Researcher: How does an antibody grip a surface that mixes greasy side chains with loops whose backbone needs hydrogen-bond partners? The target is ribosomal protein uL23 from Candidatus Magasanikbacteria.

Target sequence: MAKVGSSVLVMPLLSEKTTLQETMGQYTFVIEDSATKVEVKKAVTALYGVKPVRVNIVRMDGKQVRFGKRMGQRANYKKAIVTLPKGKQISIHAGV

Starting antibody Fv: VH: EVQLQQSGAELVRPGALVKLSCKASGFSIFISPIHWVKQRPEQGLELIGWIFPLEGIIIYDPKFQDKASITADTSSNTAYLQLSSLTSEDTAVYYCARLHFVTLGYWGQGTTLTVSS VL: DIKMTQSPSSMSASLGESVTITCKASRDIGNALSWYQQKPWKSPKTLIYYAKFLQDGVPSRFSGSGSGQDYSLTISSLESDDTATYYCLQLYKNPSTFGSGTKLELK

In silico complex, binder last:
């Protein structure tokens, strides 16, 4: 069952905001622009072995964000907020 | 097409400072962490640190905390590695790599740094 | 730091054989491990991510297995192009750490 890994998950997000969402059983990923809820649900299930009960996709604007020496327009991107069944967890690692 | 293009080889004297660059194309460094990896001649790979501008994160391996400075300029889509107080131990090839999920999936071609008196 | 003990450090094998390279982590790393191939004067190339998933474009004769602290890379039906140094990397906890490498030569 080691199917070719989906490229729909770019990486997990570990910001202060996403950490608070984890206490509510939610996990956040940056995802590919073409990714669908079904694809994200399948990818999380295959990679972590836990089937999400809900996936919400949020499109983030290309507005300018200040961090260090940032300048100019930012690309749009998508994130997925993945809600797990009560009592289920997945391990999100700092190196990813 | 995802590519990481690194700056050219450097020959520098001990005690100097050097700034290496890694220009990304085909993706935005704003949303993809960029890692820096050192490889001394005929030695293994060693992670220096990484930067993730979206989250405001810069992480260093403690061995490099006083040696390396990692920055990024998202407007030019370029990450930088600055190495200070150079010694012969810093002679190595330096790679940048894009993290994509649990792997360094895309690598630059490497920059050879030679520290010689 | 999480220490990655990779073995063997070098090996020779014949065309068509299967070989296995191992990495043992000093603690459970939750499958957050990737395998890389590096040829002389070239950048590393990903083979396996998250312990067992094959990177796009990598031949299926490469496979990864393991869990917890113990992980393996198996190369079946060796080809001459497989002459390289192989590394594991844990991405479980900062600082991420590489194994020391396994140099594979074909006879």
């Amino acid at each position: 069952m080691a199917k070719v890994g989906s490229s729909v998950l770019v990486m997990p997000l570990l910001s202060e905001k996403t950490t608070l969402q984890e206490t509510m059983g939610q996990y956040t990923f940056v995802i590919e622009d073409s990714a669908t809820k079904v694809e994200v649900k399948k990818a999380v299930t295959a990679l972590y072995g836990v089937k999400p009960v809900r996936v919400n996709i949020v499109r983030m604007d290309g507005k300018q964000v200040r961090f260090g020496k940032r300048m100019g327009q930012r690309a749009n991107y998508k994130k997925a907020i993945v809600t797990l069944p009560k009592g289920k967890q997945i391990s999100i690692h700092a190196g990813v | 097409e995802v590519q990481l293009q690194q700056s050219g080889a450097e020959l520098v004297r001990p005690g100097a400072l050097v700034k290496l660059s890694c220009k990304a194309s085909g993706f935005s460094i704003f949303i993809s962490p960029i890692h820096w990896v050192k490889q001394r001649p005929e030695q293994g790979l060693e992670l220096i640190g990484w930067i993730f501008p979206l989250e405001g994160i810069i992480i260093y391996d403690p061995k490099f905390q006083d040696k390396a400075s990692i920055t990024a300029d998202t407007s030019s889509n370029t990450a930088y590695l600055q190495l200070s107080s150079l010694t012969s131990e810093d002679t190595a090839v330096y790679y940048c790599a894009r993290l994509h999920f649990v792997t360094l999936g895309y690598w630059g071609q490497g920059t050879t740094l030679t520290v010689s008196s | 730091d999480i220490k990655m003990t990779q073995s063997p450090s070098s090996m020779s094998a014949s065309l068509g054989e299967s070989v296995t390279i191992t990495c043992k982590a000093s603690r459970d790393i939750g499958n957050a491990l990737s395998w890389y191939q590096q040829k002389p004067w070239k950048s590393p190339k990903t083979l396996i991510y998250y312990a067992k998933f094959l990177q796009d474009g990598v031949p299926s004769r490469f496979s990864g297995s393991g869990s917890g602290q113990d992980y393996s890379l198996t190369i079946s039906s060796l080809e001459s192009d497989d002459t390289a140094t192989y590394y594991c990397l844990q991405l479980y906890k900062n600082p991420s750490t590489f194994g020391s490498g396994t140099k594979l030569e074909l006879k």

Modeller: Every structure and binding effect here is computed, and none is measured. Numbering is sequential along each chain, without an antibody scheme. Binder residues are marked heavy or light, and all others are the target's. The baseline is the best design so far.

Researcher: Heavy Leu54 rests on Tyr77, while heavy His100 touches Ser7 and Val10 and hydrogen-bonds to Glu32. Following heavy leucine 54 to isoleucine and heavy histidine 100 to threonine, how does binding compare with the baseline?

Modeller: It is predicted to be far worse. No reliable pose emerges, so contacts cannot explain why.

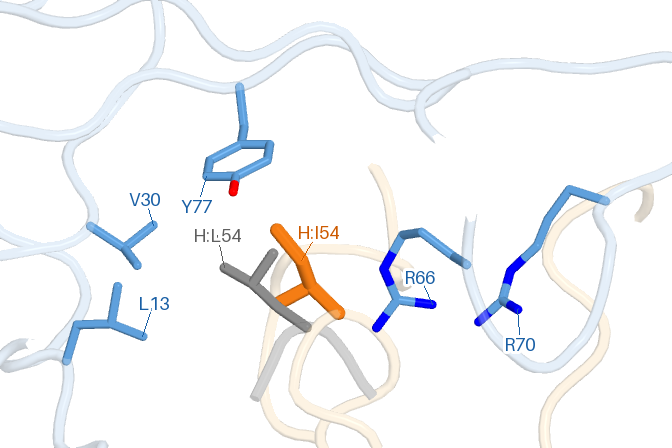
Heavy leucine 54 to isoleucine, with the old side chain gray, the new one orange, and target residues including Leu13 and Tyr77 blue. These views use one predicted model apiece and draw its polar contacts as dashes; the description keeps to bonds found in a majority of the models.

Researcher: Heavy Ile31 touches Tyr77, light Leu54 has no steady contact, and light Leu91 grazes His93, Gly95 and Val96. Good or bad for binding: heavy isoleucine 31 to phenylalanine, light leucine 54 to tyrosine and light leucine 91 to phenylalanine?

Modeller: Bad, the prediction says. The pose is uncertain, so crowding by the larger rings is only a guess.

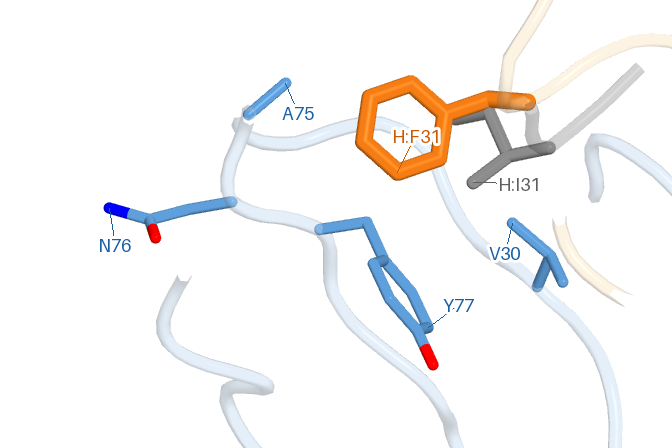
Heavy isoleucine 31 to phenylalanine, near target Val30 and Tyr77.

Researcher: Heavy Phe30 lies against Arg74 and Tyr77. Which way does binding move with heavy phenylalanine 30 to tyrosine, plus light leucine 54 to isoleucine?

Modeller: Predicted binding stays flat, so the baseline stands. The tyrosine keeps only Tyr77 and the isoleucine brushes Lys3, suggesting these conservative edits are tolerated.

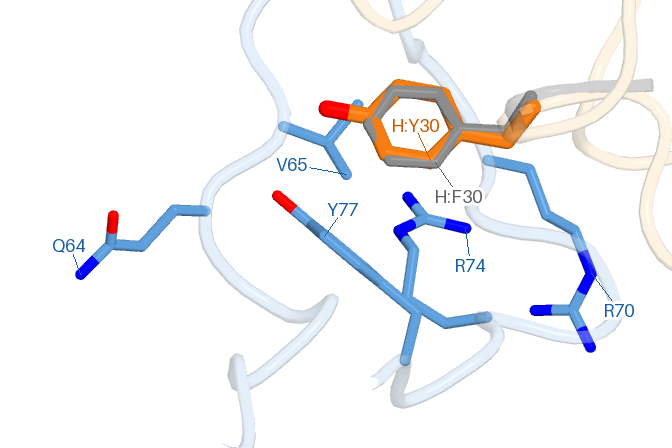
Heavy phenylalanine 30 to tyrosine, near target Arg74 and Tyr77.

Researcher: Heavy Gly56 grazes Phe67, heavy Leu99 touches Val96, and light Tyr92 touches His93. Heavy Phe101 pairs backbones with Val10 and contacts Pro12, Leu47 and Tyr48. Where, if anywhere, would heavy glycine 56 to leucine, heavy leucine 99 to tyrosine, heavy phenylalanine 101 to tyrosine and light tyrosine 92 to lysine move binding?

Modeller: It stays put in the prediction, and none is kept. Heavy Leu56 meets Phe67, heavy Tyr99 meets Met11, and heavy Tyr101 adds Leu9 and a hydrogen bond to Tyr48. Light Lys92 only skims His93 and Ala94, so gains and losses may cancel.

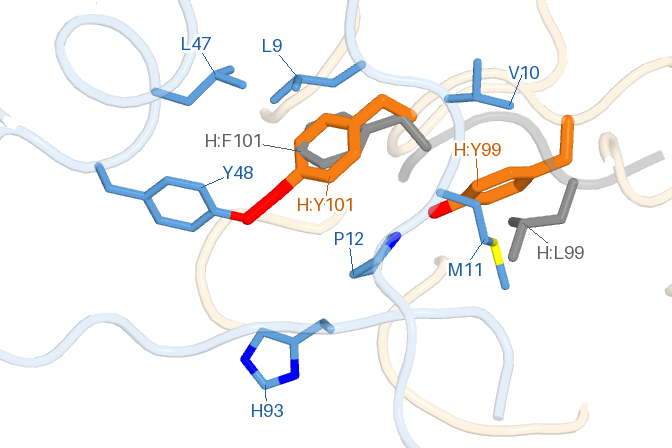
Heavy phenylalanine 101 to tyrosine and leucine 99 to tyrosine, near target Met11 and Tyr48.

Researcher: Heavy Ser28 has no steady partner, and heavy Pro33 touches Met11. How does a candidate compare after heavy serine 28 to glutamine, heavy proline 33 to alanine and, beside Val10, heavy histidine 100 to leucine and heavy phenylalanine 101 to leucine?

Modeller: It is predicted to bind better and becomes the baseline. Heavy Gln28 reaches Ala75 and bonds to Asn76's backbone. Heavy Leu101 keeps the Val10 pairing and nestles among Leu9, Met11, Pro12 and Phe29. Heavy Ala33 retains Met11, heavy Leu100 grazes Val10, and heavy Glu55 gains a bond to Leu14's backbone. Better hydrophobic fit and new hydrogen bonds may both contribute.

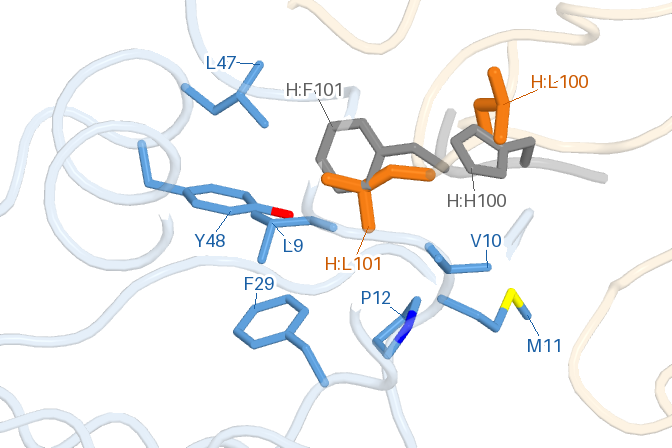
Heavy phenylalanine 101 to leucine and histidine 100 to leucine, near target Val10 and Phe29.

Researcher: Heavy Phe30 still touches Arg74 and Tyr77, heavy Ile57 grazes Leu14, and light Ala32 meets His93. Are heavy phenylalanine 30 to leucine, heavy isoleucine 57 to lysine and light alanine 32 to valine good or bad?

Modeller: Good for predicted binding, and all carry forward. Heavy Leu30 merely brushes Ala75, heavy Lys57 bonds to Val96's backbone, and light Val32 keeps His93. Hydrogen bonds also appear from heavy Leu101 to His93 and light Tyr50 to Leu47, perhaps outweighing lost packing on Met11 and Val96.

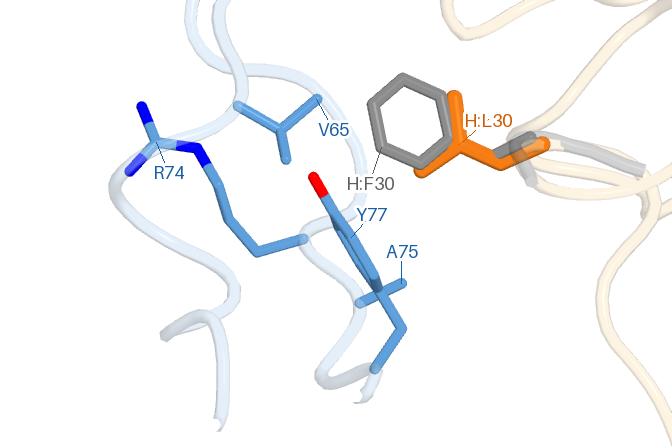
Heavy phenylalanine 30 to leucine, near target Arg74, Ala75 and Tyr77.

Researcher: In the light chain, Val32 touches target His93, Lys52 has no steady contact, Leu91 grazes target His93 and Gly95, and Asn94 touches target Gly95. Which way does binding go with light valine 32 to isoleucine, lysine 52 to glutamine, leucine 91 to isoleucine and asparagine 94 to aspartate?

Modeller: Sharply downward, as computed. Light Gln52 skims Met1 and Ala2, and the other three lose steady contact. Altered branching may fit the target's tail poorly, or aspartate may repel its terminal carboxylate.

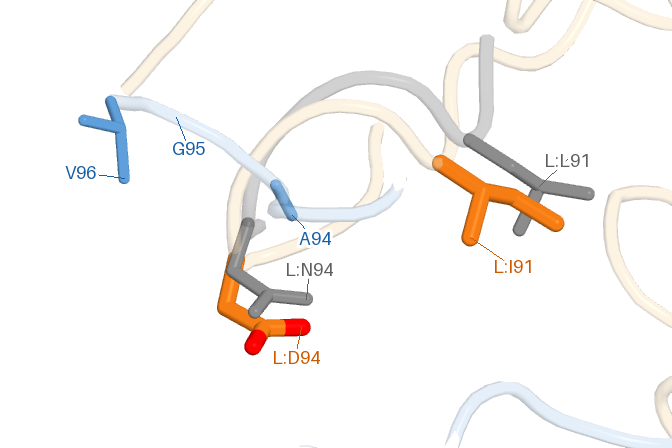
Light asparagine 94 to aspartate and leucine 91 to isoleucine, near target Gly95 and Val96.

Researcher: Light Tyr50 touches Leu47 and hydrogen-bonds to its backbone. In what direction, if any, would light tyrosine 50 to phenylalanine and, beside Gly95, light asparagine 94 to tyrosine move binding?

Modeller: Downward, by prediction. The phenylalanine contacts Leu47 and Tyr48 but lacks the bonding hydroxyl, and the tyrosine covers Ala94 and Gly95. Heavy Lys57 and heavy Leu101 lose their bonds to the tail, so extra packing apparently fails to repay lost hydrogen bonds.

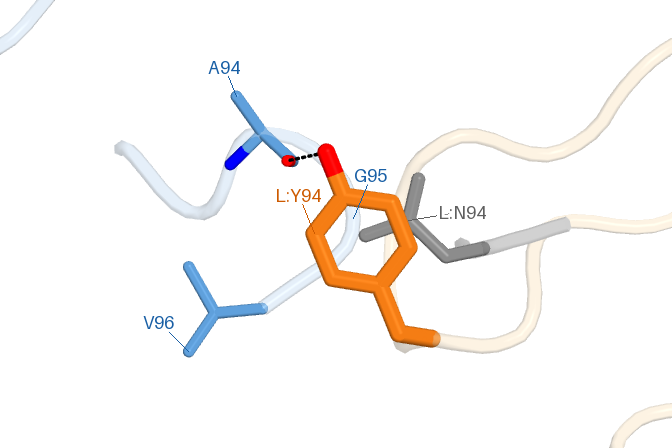
Light asparagine 94 to tyrosine, near target Ala94 and Gly95.

Researcher: Heavy Gln28 bonds to Asn76, heavy Glu55 holds Leu13 and Leu14, and heavy Leu99 grazes Val10, Met11 and Val96. How does binding compare following heavy glutamine 28 to serine, glutamate 55 to asparagine and leucine 99 to phenylalanine?

Modeller: It is expected to be far worse. The phenylalanine meets Met11, but serine and asparagine only brush Ala75 and Leu14, respectively. They are probably too short to make the old backbone bonds.

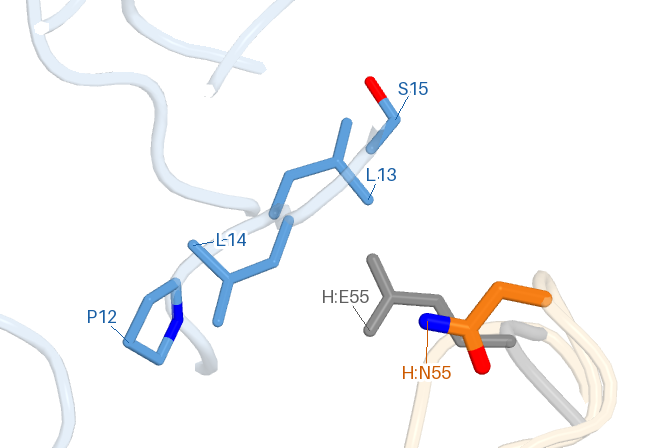
Heavy glutamate 55 to asparagine, near target Leu13 and Leu14.

Researcher: Heavy Leu101 sits among Leu9, Pro12, Phe29 and His93. Good or bad: heavy leucine 101 to phenylalanine, with heavy glutamate 55 to lysine beside Leu14?

Modeller: Very bad for modelled binding, with no dependable pose to inspect. Phenylalanine fits the starting design, which casts suspicion on the charge reversal, though neither edit is isolated.

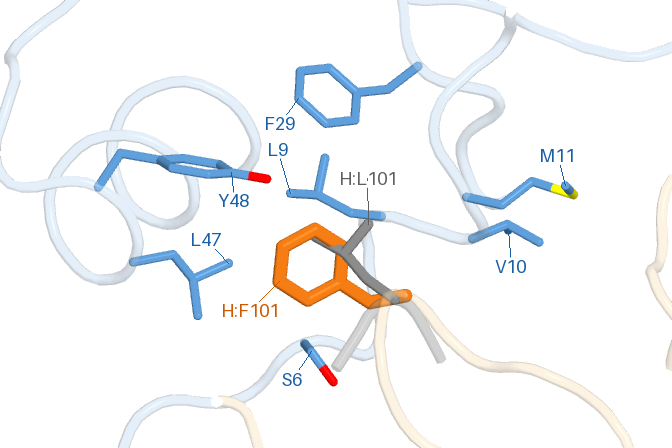
Heavy leucine 101 to phenylalanine, near target Leu9 and Phe29.

Researcher: Heavy Leu30 skims Ala75, and light Asn94 rests on Gly95. Where does binding go with heavy leucine 30 to tryptophan and light asparagine 94 to serine?

Modeller: Downward, in the prediction. Tryptophan gains Arg74 and Tyr77, but serine hardly reaches Gly95, and the bonds from heavy Leu101 to His93 and light Tyr92 to Ala94 vanish. Holding the tail may matter more than covering Arg74.

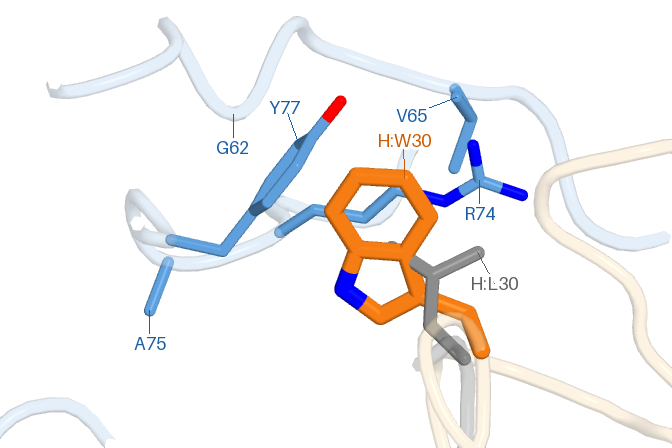
Heavy leucine 30 to tryptophan, near target Arg74 and Tyr77.

Researcher: Heavy Gln28 and heavy Leu30 lie by Ala75, heavy Leu100 touches Ser6, and heavy Leu101 pairs with Val10. Would heavy glutamine 28 to asparagine, leucine 30 to asparagine, leucine 100 to serine and leucine 101 to proline move binding either way?

Modeller: Computed binding moves downward. The pose shifts, with proline against Leu9, Val10 and Leu47 and the other three making little or no contact. Proline has no backbone NH to donate, which plausibly breaks the Val10 pairing.

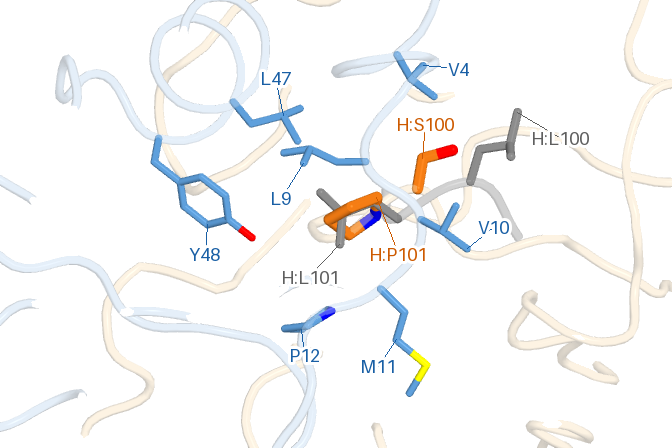
Heavy leucine 101 to proline and leucine 100 to serine, near target Leu9, Val10 and Leu47.

Researcher: Heavy Ile31 touches Val30 and Tyr77, while heavy Gly105 has no steady contact. Following heavy isoleucine 31 to valine and glycine 105 to arginine, how does the candidate compare?

Modeller: It is predicted to bind better and becomes the baseline. Valine keeps both partners, and arginine finds no steady one. Light Asp56 gains a hydrogen bond to Ser6, while heavy Leu101 loses Phe29 and light Tyr49 loses Gly5. These contacts do not clearly explain the gain.

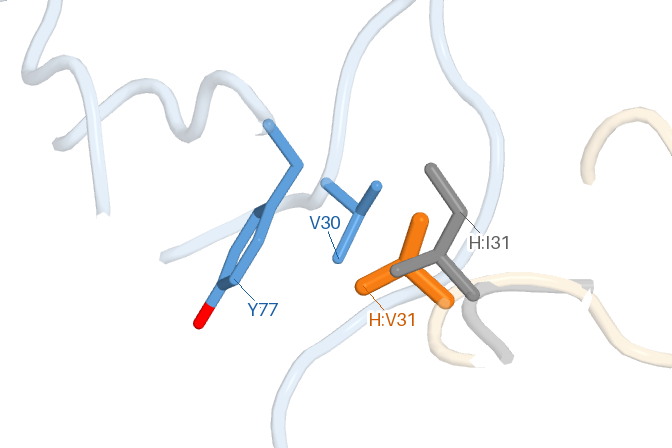
Heavy isoleucine 31 to valine, near target Val30 and Tyr77.

Researcher: Heavy Leu100 now touches Val10, and heavy Leu101 touches Leu9, Pro12 and His93. Good or bad: heavy leucine 100 to valine and leucine 101 to isoleucine?

Modeller: Very bad for predicted binding. Isoleucine keeps the Val10 pairing and packs widely but loses His93, valine makes only glancing contacts, and heavy Glu55 releases Leu13 and Leu14. Branching next to the backbone may reshape the loop.

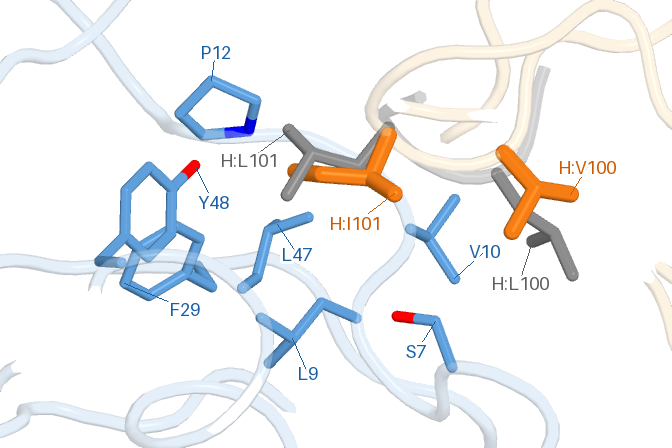
Heavy leucine 101 to isoleucine and leucine 100 to valine, near target Val10 and Pro12.

Researcher: Heavy Val31 touches Val30 and Tyr77, heavy Glu55 bonds to Leu14, and heavy Leu101 bonds to Val10 and His93. Light Phe53 spans Ala2 through Val4, Ala46 and Leu47. Which way does binding move with heavy valine 31 to leucine, heavy glutamate 55 to leucine, heavy leucine 101 to proline and light phenylalanine 53 to valine?

Modeller: Steeply downward, as modelled. In a shifted pose, heavy Leu55 meets Val96, heavy Pro101 meets Leu9, Val10 and Leu47, and the other two scarcely make contact. Lost backbone bonds and lost aromatic coverage probably both hurt.

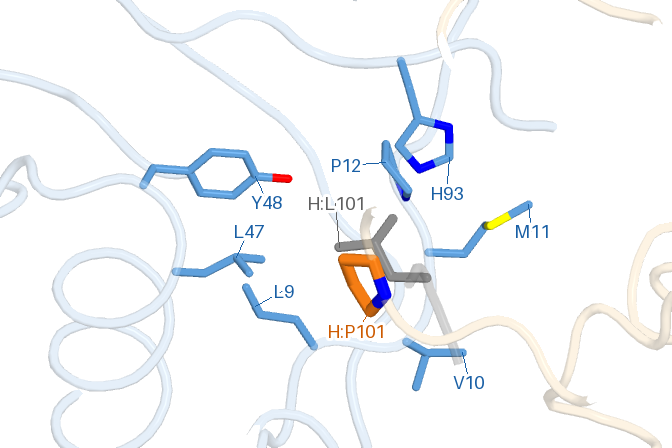
Heavy leucine 101 to proline, near target Val10 and His93.

Researcher: Heavy Leu30 now lacks steady contact, heavy Arg98 forms a salt bridge with Glu32, heavy Leu99 grazes Val10 and Met11, and light Asp56 bonds to Ser6. In what direction, if any, would heavy leucine 30 to lysine, heavy arginine 98 to serine, heavy leucine 99 to lysine and light aspartate 56 to glutamate move binding?

Modeller: Far downward, by prediction, with no trustworthy pose. Removing the salt bridge and placing charge beside hydrophobic residues are possible causes.

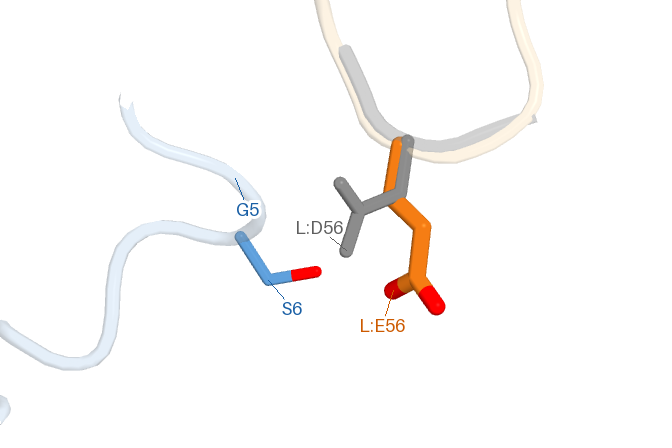
Light aspartate 56 to glutamate, laid onto the earlier design's pose near target Gly5 and Ser6.

Researcher: Which design is best overall?

Modeller: The baseline carrying heavy Gln28, Leu30, Val31, Ala33, Lys57, Leu100, Leu101 and Arg105, plus light Val32. Its interface is confidently modelled, and it is predicted to bind far better than the start.

Its sequence: VH: EVQLQQSGAELVRPGALVKLSCKASGFQILVSAIHWVKQRPEQGLELIGWIFPLEGKIIYDPKFQDKASITADTSSNTAYLQLSSLTSEDTAVYYCARLLLVTLRYWGQGTTLTVSS VL: DIKMTQSPSSMSASLGESVTITCKASRDIGNVLSWYQQKPWKSPKTLIYYAKFLQDGVPSRFSGSGSGQDYSLTISSLESDDTATYYCLQLYKNPSTFGSGTKLELK

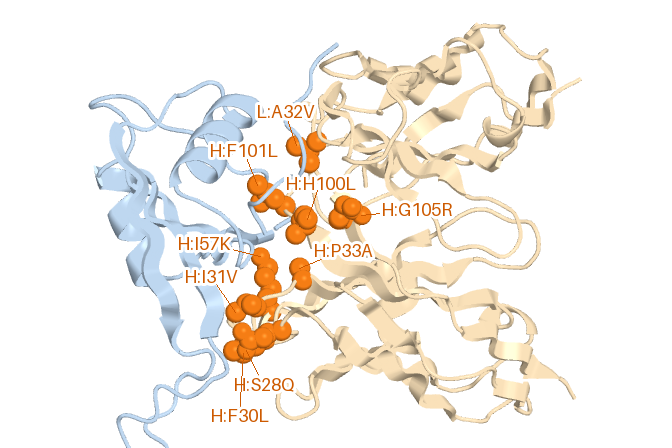
The whole final complex, with the target pale blue, the binder pale orange, and side chains that differ from the start as orange spheres.

Researcher: What does this target want from a binder?

Modeller: The predictions favor hydrophobic packing combined with hydrogen bonds to the target's backbone. At the centre, leucine at heavy 101 pairs with Val10 and touches Leu9, Pro12 and His93, with heavy Leu100 alongside. Aromatic heavy Trp50 and heavy Phe52 cover Met11, light Phe53 covers Leu47, and compact heavy Val31 meets Tyr77.

Around them, the predictions favor polar side chains long enough to reach backbone: heavy Gln28, Glu55 and Lys57, and light Tyr50. Heavy Arg98 matches Glu32, light Asp56 matches Ser6, and light Val32, Tyr92 and Asn94 hold the tail.

They disfavor candidates with proline or isoleucine at heavy 101, replacements for heavy Glu55, or extra packing gained at the cost of tail hydrogen bonds. Because the edits come in groups, each single-position preference remains an inference.